# Reshaping a nanobody against a bacterial protein

The target was a bacterial virulence factor domain-containing protein, or possibly one domain of it. Every structure and binding outcome here was computed, and nothing was measured in a lab.

Target sequence: MAEYKILYWKDIPAQIKVFEGRRPISYPLPTIFQEEIDRIAMEQGILDSNKYLEYWHWTERAERNGTAAEVINALVKEFEEKFPNL

Starting nanobody: QVQLVESGGGLVQAGGSLRLSCAASGSIFYILDSGWYRQAPGKQRELVATIFSYTSNGYADSVKGRFTISRDNAKNTVYLQMNSLKPEDTAVYYCRHIVLDDDGVKYYWGQGTQVTVSS

A model of the two together, with the target as the first chain:
Amino acid sequence: MAEYKILYWKDIPAQIKVFEGRRPISYPLPTIFQEEIDRIAMEQGILDSNKYLEYWHWTERAERNGTAAEVINALVKEFEEKFPNL
Amino acid sequence: QVQLVESGGGLVQAGGSLRLSCAASGSIFYILDSGWYRQAPGKQRELVATIFSYTSNGYADSVKGRFTISRDNAKNTVYLQMNSLKPEDTAVYYCRHIVLDDDGVKYYWGQGTQVTVSS
């Protein structure tokens, strides 16, 4: 059982943080997700860093069965399925 | 902790060139946005140049065609190439990074470097 939270820009995930024991594990998603964030920010004209920064947020902690590595792998797979078009 | 260290400032004659560097040290996953700002005596700090993420950049009208921002992600370093310098470019230049690190999105400022352009 591991707790986790997700860093989003709007509805696009960028980083997973998993809490297994005392020290959390931070895992940046594949760079294609950051590239998609950048594409949308450019399309919407949110190049002003104040506006861009306002959309970054962490979710509340959630729980999932498995080790930290298993939870990370499952989450990444689910995100890749949710965003199949690059 | 991330620390920003600026270098490359100094005294130069009008028409000359300088290259500013802003090296970031510490644990960084990704530089999301970097910028150079300047503040002349008695004036508000103004944006000079930005490099958003890895591909987009922007410039203040007063420096377009003369200044170029670039970055080297492997060195976590951002540069400002300043050509055709004018006395009105005299200011303290500050770098700013917005980074993704293990705590999420953070911003950092450097201490500033003086650029003085003489006639």
């Amino acid at each position: 059982m591991a707790e986790y939270k997700i860093l989003y820009w709007k509805d696009i995930p960028a980083q997973i943080k998993v809490f297994e024991g005392r020290r959390p594990i931070s895992y940046p998603l594949p760079t294609i997700f950051q590239e998609e964030i950048d594409r949308i920010a450019m399309e919407q004209g949110i190049l002003d860093s104040n506006k861009y920064l306002e959309y970054w947020h962490w979710t509340e902690r959630a729980e999932r069965n498995g080790t930290a590595a298993e939870v990370i792998n499952a989450l990444v797979k689910e995100f890749e399925e949710k965003f199949p078009n690059l | 902790q991330v620390q920003l260290v600026e270098s490359g400032g100094g005294l130069v004659q009008a028409g000359g060139s300088l290259r500013l560097s802003c090296a970031a040290s510490g644990s960084i996953f990704y530089i999301l946005d970097s910028g150079w700002y300047r503040q002349a005596p008695g004036k508000q700090r103004e944006l000079v140049a930005t490099i958003f993420s890895y591909t987009s950049n922007g410039y203040a009208d007063s420096v377009k065609g003369r200044f170029t921002i670039s970055r080297d992600n492997a060195k976590n370093t951002v540069y400002l190439q300043m050509n055709s310098l004018k006395p009105e470019d005299t200011a303290v230049y500050y770098c700013r990074h917005i980074v993704l690190d293990d705590d999420g999105v953070k911003y950092y400022w450097g201490q500033g470097t003086q650029v003085t352009v003489s006639s």

Residues are numbered sequentially along each chain, without an antibody scheme.

The starting nanobody used all three binding loops. In CDR1, Phe29 lay against the target's Gln15, Ser26 and Pro28, while Tyr30 met its Gln34 and Leu32 its Trp56. CDR2 sat near the target helix carrying Asp38 and Ala41. CDR3 formed backbone hydrogen bonds and a salt bridge with the target's strands, and reached its Leu53 and Trp56. This design was the first lead.

## Round 1: Phe52 to Val

The binder's Phe52, in CDR2, rested against the target's Ala41, Leu47 and Tyr52. In the predictions, valine there appeared to be neutral, so the lead stayed. Val52 only grazed the target's Ser49, but the binder's Tyr54 picked up Ala41 and Tyr52, which may have compensated.

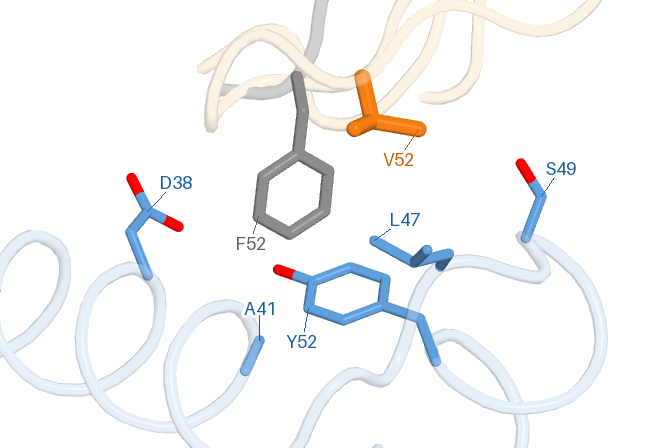
Phe52 to Val near the target's Ala41, Leu47, Ser49 and Tyr52, with the old side chain gray, the new one orange and target residues blue. These views use one predicted model apiece and draw its polar contacts as dashes; only those that persist from model to model count as bonds in the text.

## Round 2: Phe52 to Leu

The same phenylalanine, on the same hydrophobic patch, became leucine. Predicted binding improved, and this became the current lead. Leu52 kept only the target's Tyr52, and the binder's Phe29 lost the target's Gln15. Fewer contacts hardly explain a gain, though leucine may have fitted more easily than a ring while reaching farther than valine.

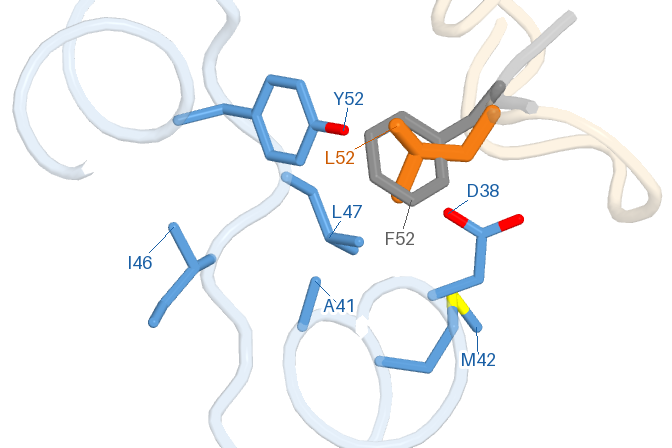
Phe52 to Leu among the target's Asp38, Ala41, Met42, Leu47 and Tyr52.

## Round 3: Phe29 to His

The binder's Phe29 now touched the target's Ser26 and Pro28. With histidine in its place, modelled affinity slipped, and the substitution was dropped. His29 held on to Pro28 alone. A smaller, more polar ring probably covered this surface less well.

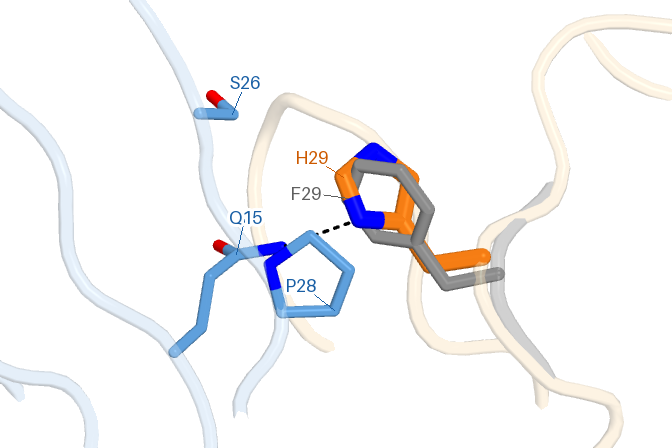
Phe29 to His beside the target's Gln15, Ser26 and Pro28.

## Round 4: Tyr30 to Arg

In the current lead, CDR1's Tyr30 hydrogen-bonded to the backbone of the target's Leu29 and leaned on its Thr31. Arginine was predicted to be an improvement and was kept. It preserved both interactions, as a long hydrogen-bond donor can. Elsewhere, the binder's Phe29 and Asp102 engaged the target's Gln15, and Tyr54 reached its Gln34, so the benefit may have come from better overall seating.

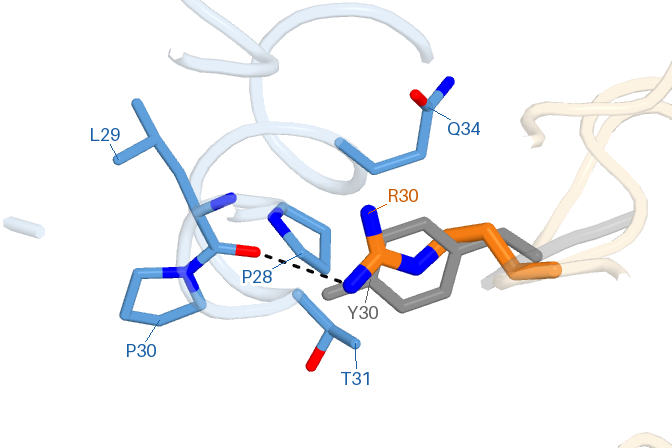
Tyr30 to Arg near the target's Leu29, Thr31 and Gln34.

## Round 5: Arg96 to Asn, Asp102 to His, Gly104 to Met

In CDR3, Arg96 hydrogen-bonded to the target's Ser49, the backbone of Asp102 bonded to its Gln15, Lys17 and Ser26, and Gly104 skimmed its Leu7, Gln15 and Trp58. Computationally, the three substitutions appeared to compromise binding severely, and they were discarded. The nanobody could no longer be placed reliably on the target. Replacing glycine may have strained the loop, but no single change could be blamed.

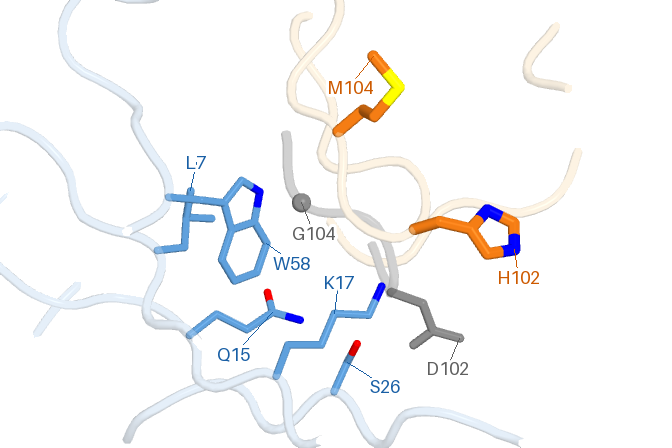
Asp102 to His and Gly104 to Met by the target's Leu7, Gln15, Lys17, Ser26 and Trp58.

## Round 6: Asp103 to His

CDR3's Asp103 formed a salt bridge with the target's Lys17. Predicted binding with histidine held, and the lead was unchanged. His103 only brushed Lys17 and Trp58. The binder's Asp33 gained the target's Tyr52, while Ser53 lost its bond to the target's Asp38. The salt bridge seemed dispensable, as such pairs often are when exposed to water.

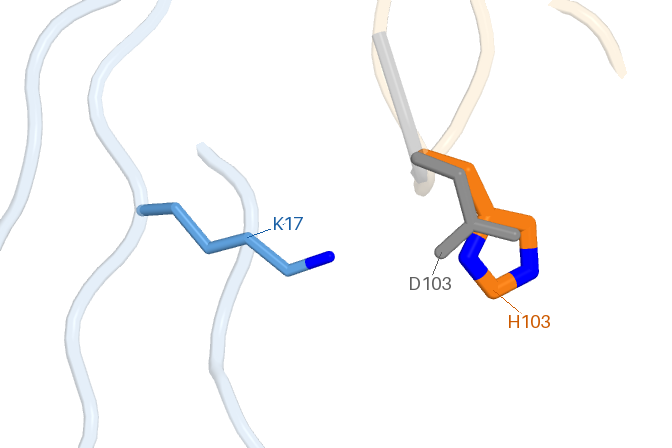
Asp103 to His next to the target's Lys17.

## Round 7: Ser56 to Tyr

CDR2's Ser56 touched the target's Met42. Where tyrosine replaced it, computed affinity was preserved, and the lead kept serine. The ring spread across the target's Asp38, Arg39 and Met42, but the binder's Tyr54 lost its backbone hydrogen bond to Asp38. The two effects may have cancelled.

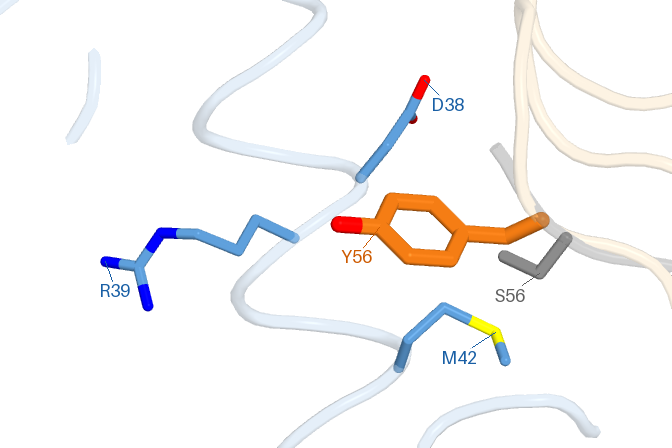
Ser56 to Tyr against the target's Asp38, Arg39 and Met42.

## Round 8: Tyr54 to Phe

The binder's Tyr54 lay along the target's Gln34 and Glu35, with its backbone bonded to Asp38. Phenylalanine was likely a wash for predicted binding and was not adopted. It kept that bond and lay against Glu35 and Asp38, suggesting that the hydroxyl contributed little.

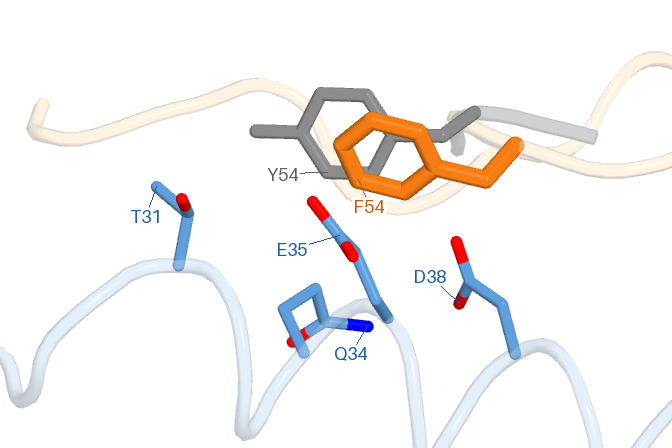
Tyr54 to Phe along the target's Thr31, Gln34, Glu35 and Asp38.

## Round 9: Leu32 to Phe

CDR1's Leu32 contacted the target's Gln34 and Trp56. In the models, phenylalanine appeared to weaken binding sharply, so leucine stayed. Phe32 had the same partners, which left the drop unexplained locally. Despite some new contacts elsewhere, the binder's Tyr54, Arg96 and Ile98 lost links to the target's Asp38, Ser49 and Leu53, respectively, hinting that this version sat differently.

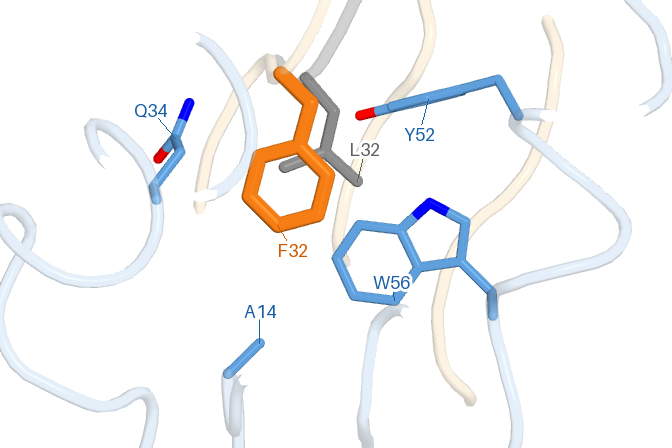
Leu32 to Phe among the target's Ala14, Gln34, Tyr52 and Trp56.

## Round 10: Val105 to Trp

CDR3's Val105 sat against the target's Trp56. Predicted binding with tryptophan worsened, and the substitution was set aside. Trp105 added the target's Leu53, but the binder's Tyr54 lost Gln34 and its bond to Asp38, and Asp102 lost its bond to Gln15. The bulky ring may have nudged the loops off those target residues.

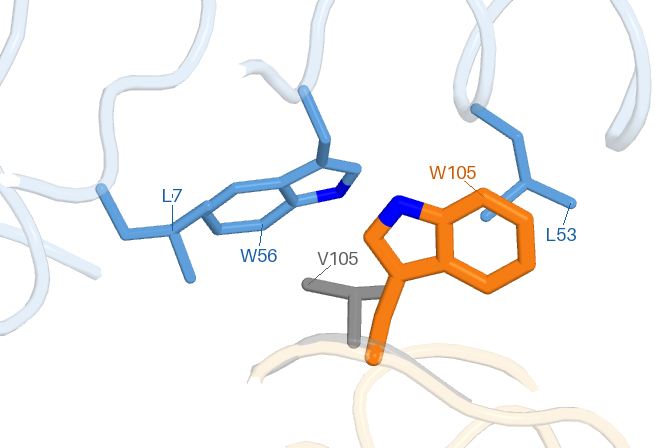
Val105 to Trp near the target's Leu7, Leu53 and Trp56.

## Round 11: Ser53 to Tyr

CDR2's Ser53 hydrogen-bonded to the target's Asp38. With tyrosine there, modelled affinity climbed, giving a new lead. Tyr53 bonded to Asp38 through its backbone and laid its ring against the target's Thr31 and Gln34. The binder's Asp33, Leu52 and Tyr54 also gained the target's Tyr52, Met42 and Thr31, respectively. Covering more helix without giving up Asp38 probably helped.

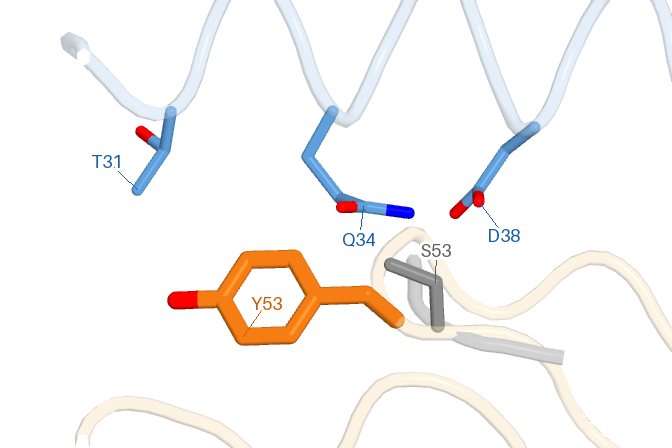
Ser53 to Tyr beside the target's Thr31, Gln34 and Asp38.

## Round 12: Arg96 to Leu, Asp101 to Ile, Asp102 to Ser

The binder's Arg96 bonded to the target's Ser49, while the backbone of Asp101 bonded to its Gln15, and that of Asp102 to its Gln15, Lys17 and Ser26. The set was predicted to be an improvement, and all three were carried forward.

Leu96 made only glancing contact with the target's Ser49 and Asn50. Ile101 and Ser102 kept the backbone bonds except the one to Lys17, while the binder's Asp33 and framework Tyr37 gained bonds to the target's Ser49 and Asp48. Shedding charged groups may have lowered the cost of burying CDR3, though the individual effects were not separated.

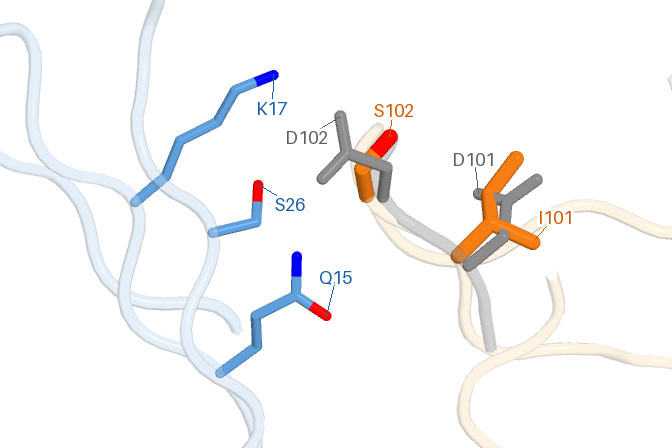
Asp101 to Ile and Asp102 to Ser near the target's Gln15, Lys17 and Ser26.

## Round 13: Leu32 to Phe, Asn57 to Leu, Ser102 to Thr

The binder's Leu32 now touched the target's Tyr52 and Trp56. Asn57, in CDR2, bonded to the backbone of the target's Ile46 and touched its Leu47, and Ser102 had backbone bonds to its Gln15 and Ser26. By prediction, the combination appeared to damage binding badly, and the lead stood.

Phe32 traded Tyr52 for Gln34, Leu57 lost the Ile46 bond, and Thr102 lost the Gln15 bond. The binder's Tyr37 also let go of the target's Asp48. Round 9 made Phe32 a suspect, but the others may have contributed.

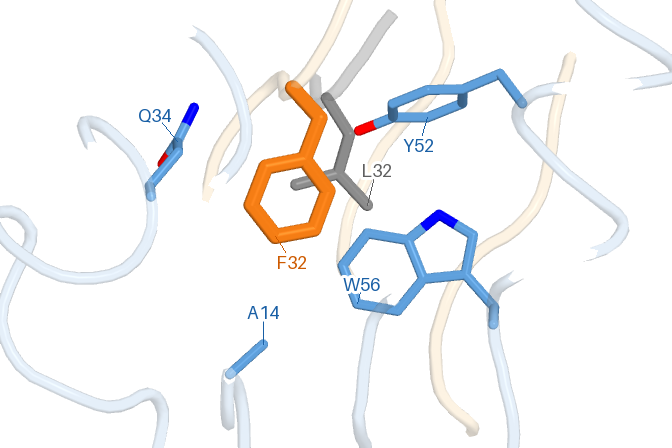
Leu32 to Phe with the target's Ala14, Gln34, Tyr52 and Trp56.

## Round 14: Asp33 to Leu, Thr55 to Ser, Tyr107 to Asp

CDR1's Asp33 bonded to the target's Ser49 and touched its Tyr52, CDR2's Thr55 touched its Met42, and CDR3's Tyr107 met its Leu53. Computed binding with these substitutions improved, making this the current lead.

Leu33 kept Tyr52, Ser55 had no consistent partner, and Asp107 still met Leu53. Nearby, the binder's Leu52 exchanged the target's Tyr52 for Leu47, and Asn57 lost its Ile46 bond. Leucine may suit an aromatic neighbor better than a carboxylate does, but the credit belonged to the group.

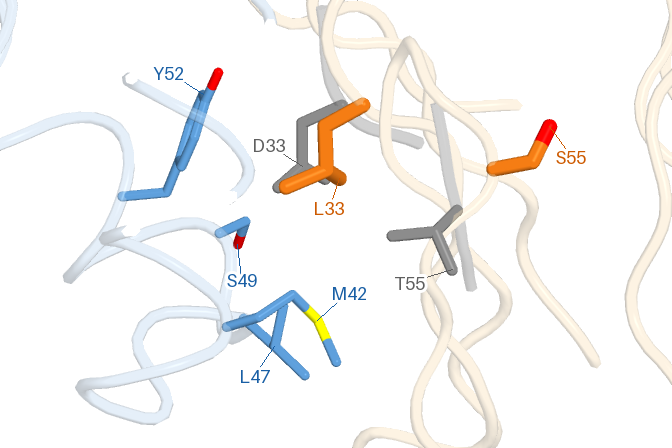
Asp33 to Leu and Thr55 to Ser around the target's Met42, Leu47, Ser49 and Tyr52.

## Round 15: Leu52 to Val, Tyr53 to Pro, Gly104 to Gln

The binder's Leu52 touched the target's Asp38, Met42 and Leu47. Tyr53 covered its Thr31 and Gln34 and bonded to Asp38, while Gly104 lightly met its Leu7, Gln15 and Trp58. Where all three were replaced, predicted affinity slipped, so none was kept.

Val52 lost Leu47, Pro53 merely grazed Asp38, and Gln104 found no stable partner. The binder's Phe29 also lost its hold on the target. Proline lacks both an aromatic ring and a backbone NH to donate, a plausible cost that was not tested alone.

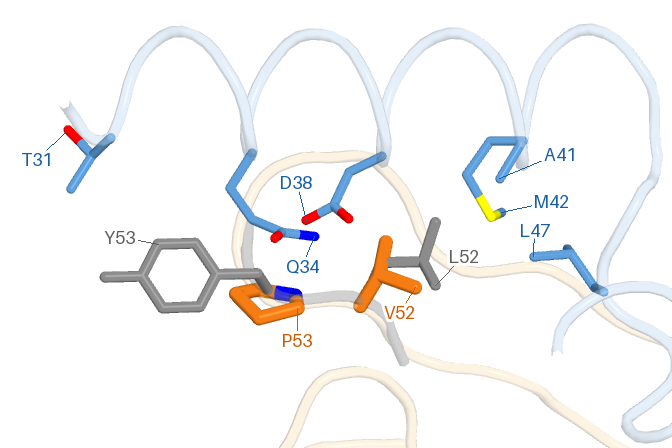
Leu52 to Val and Tyr53 to Pro along the target's Thr31, Gln34, Asp38, Met42 and Leu47.

## Round 16: Leu96 to Ile

The binder's Leu96 had settled against the target's Ser49. Isoleucine was likely a wash in the models, and leucine remained. Ile96 met Ser49 more faintly, while the binder's Tyr37 moved against it and Tyr54 lost the target's Gln34. The exact branching seemed unimportant.

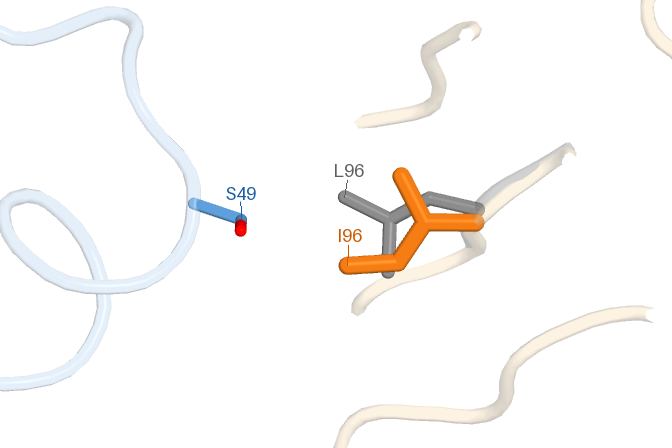
Leu96 to Ile next to the target's Ser49.

## Round 17: Tyr54 to Phe

The binder's Tyr54 now hydrogen-bonded to the target's Thr31, alongside its contacts with Thr31, Gln34, Glu35 and Asp38. In the predictions, phenylalanine again appeared neutral, and the lead kept tyrosine. Phe54 gave up only the Thr31 hydrogen bond, so ring and backbone probably did most of the work.

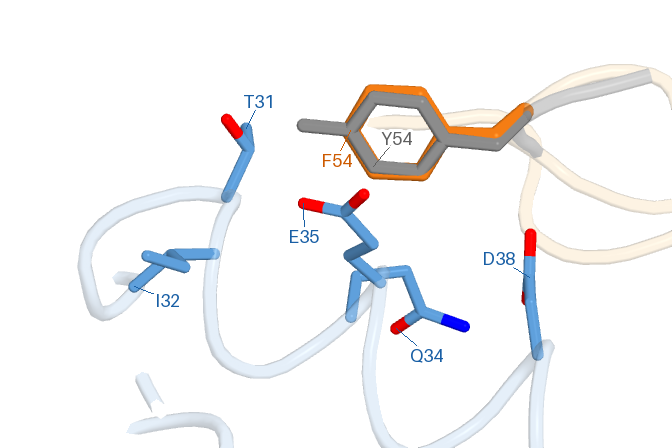
Tyr54 to Phe beside the target's Thr31, Gln34, Glu35 and Asp38.

## Round 18: Leu32 to Tyr

The binder's Leu32 was back against the target's Gln34 and Trp56. Modelled binding with tyrosine held, leaving the lead in place. Tyr32 added the target's Tyr52 and CDR2 gained contact with its Asp38, while the binder's Phe29 and Thr50 lost the target's Gln15 and Leu47. Size alone therefore could not explain phenylalanine's poor showing. The hydroxyl or the altered surrounding loops may have mattered.

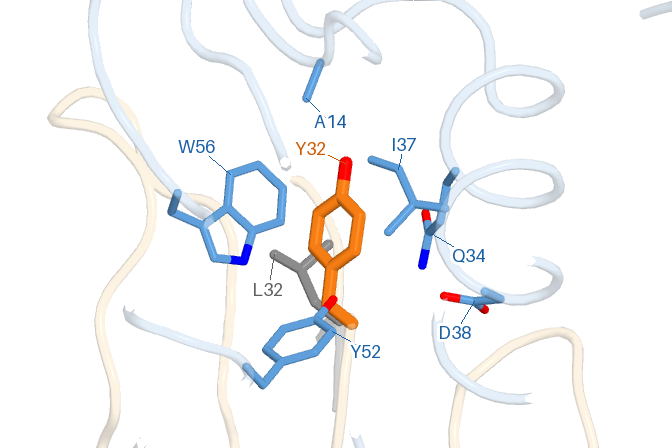
Leu32 to Tyr among the target's Gln34, Ile37, Asp38, Tyr52 and Trp56.

## The resulting nanobody

The best design was the lead from round 14, predicted to bind far better than the start, with a confidently modelled interface. Its new residues were Arg30, Leu33, Leu52, Tyr53, Ser55, Leu96, Ile101, Ser102 and Asp107.

Final sequence: QVQLVESGGGLVQAGGSLRLSCAASGSIFRILLSGWYRQAPGKQRELVATILYYSSNGYADSVKGRFTISRDNAKNTVYLQMNSLKPEDTAVYYCLHIVLISDGVKDYWGQGTQVTVSS

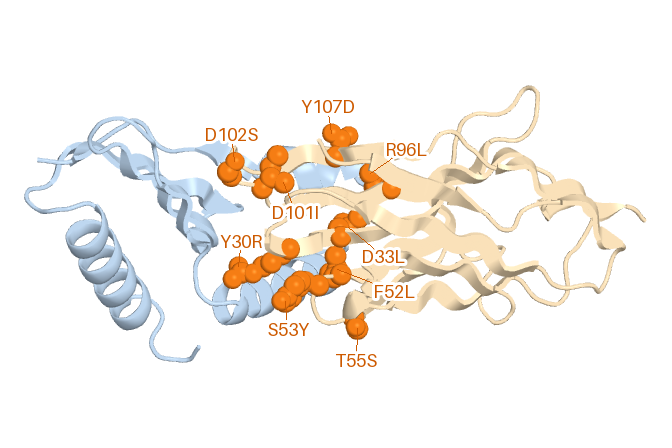
The final complex, with the target pale blue, the binder pale orange and side chains that differ from the start as orange spheres.

## What this target wants

Along the target helix from Thr31 to Met42, the predictions favored aromatic rings at binder positions 53 and 54, with backbone bonds to the target's Asp38, and leucine at binder position 52. In CDR1, they favored Phe29 over the target's Pro28, Arg30 reaching its Leu29 backbone, and Leu32 against its Trp56, though tyrosine was tolerated at 32.

On the target's strands, the favored CDR3 bonded through its backbone to Gln15 and Ser26 and set a compact Val105 against Trp56. Uncharged residues at binder positions 33, 96, 101 and 102 did well, though only within grouped substitutions. The binder's Asp103 salt bridge and Tyr54 hydroxyl looked optional.

The predictions argued against His29, Phe32 and Trp105 in the binder. Proline at 53 and replacements for Gly104 deserve caution, having appeared only in combinations that fared worse. Extra bulk was favored where it covered new surface while preserving the existing backbone hydrogen bonds.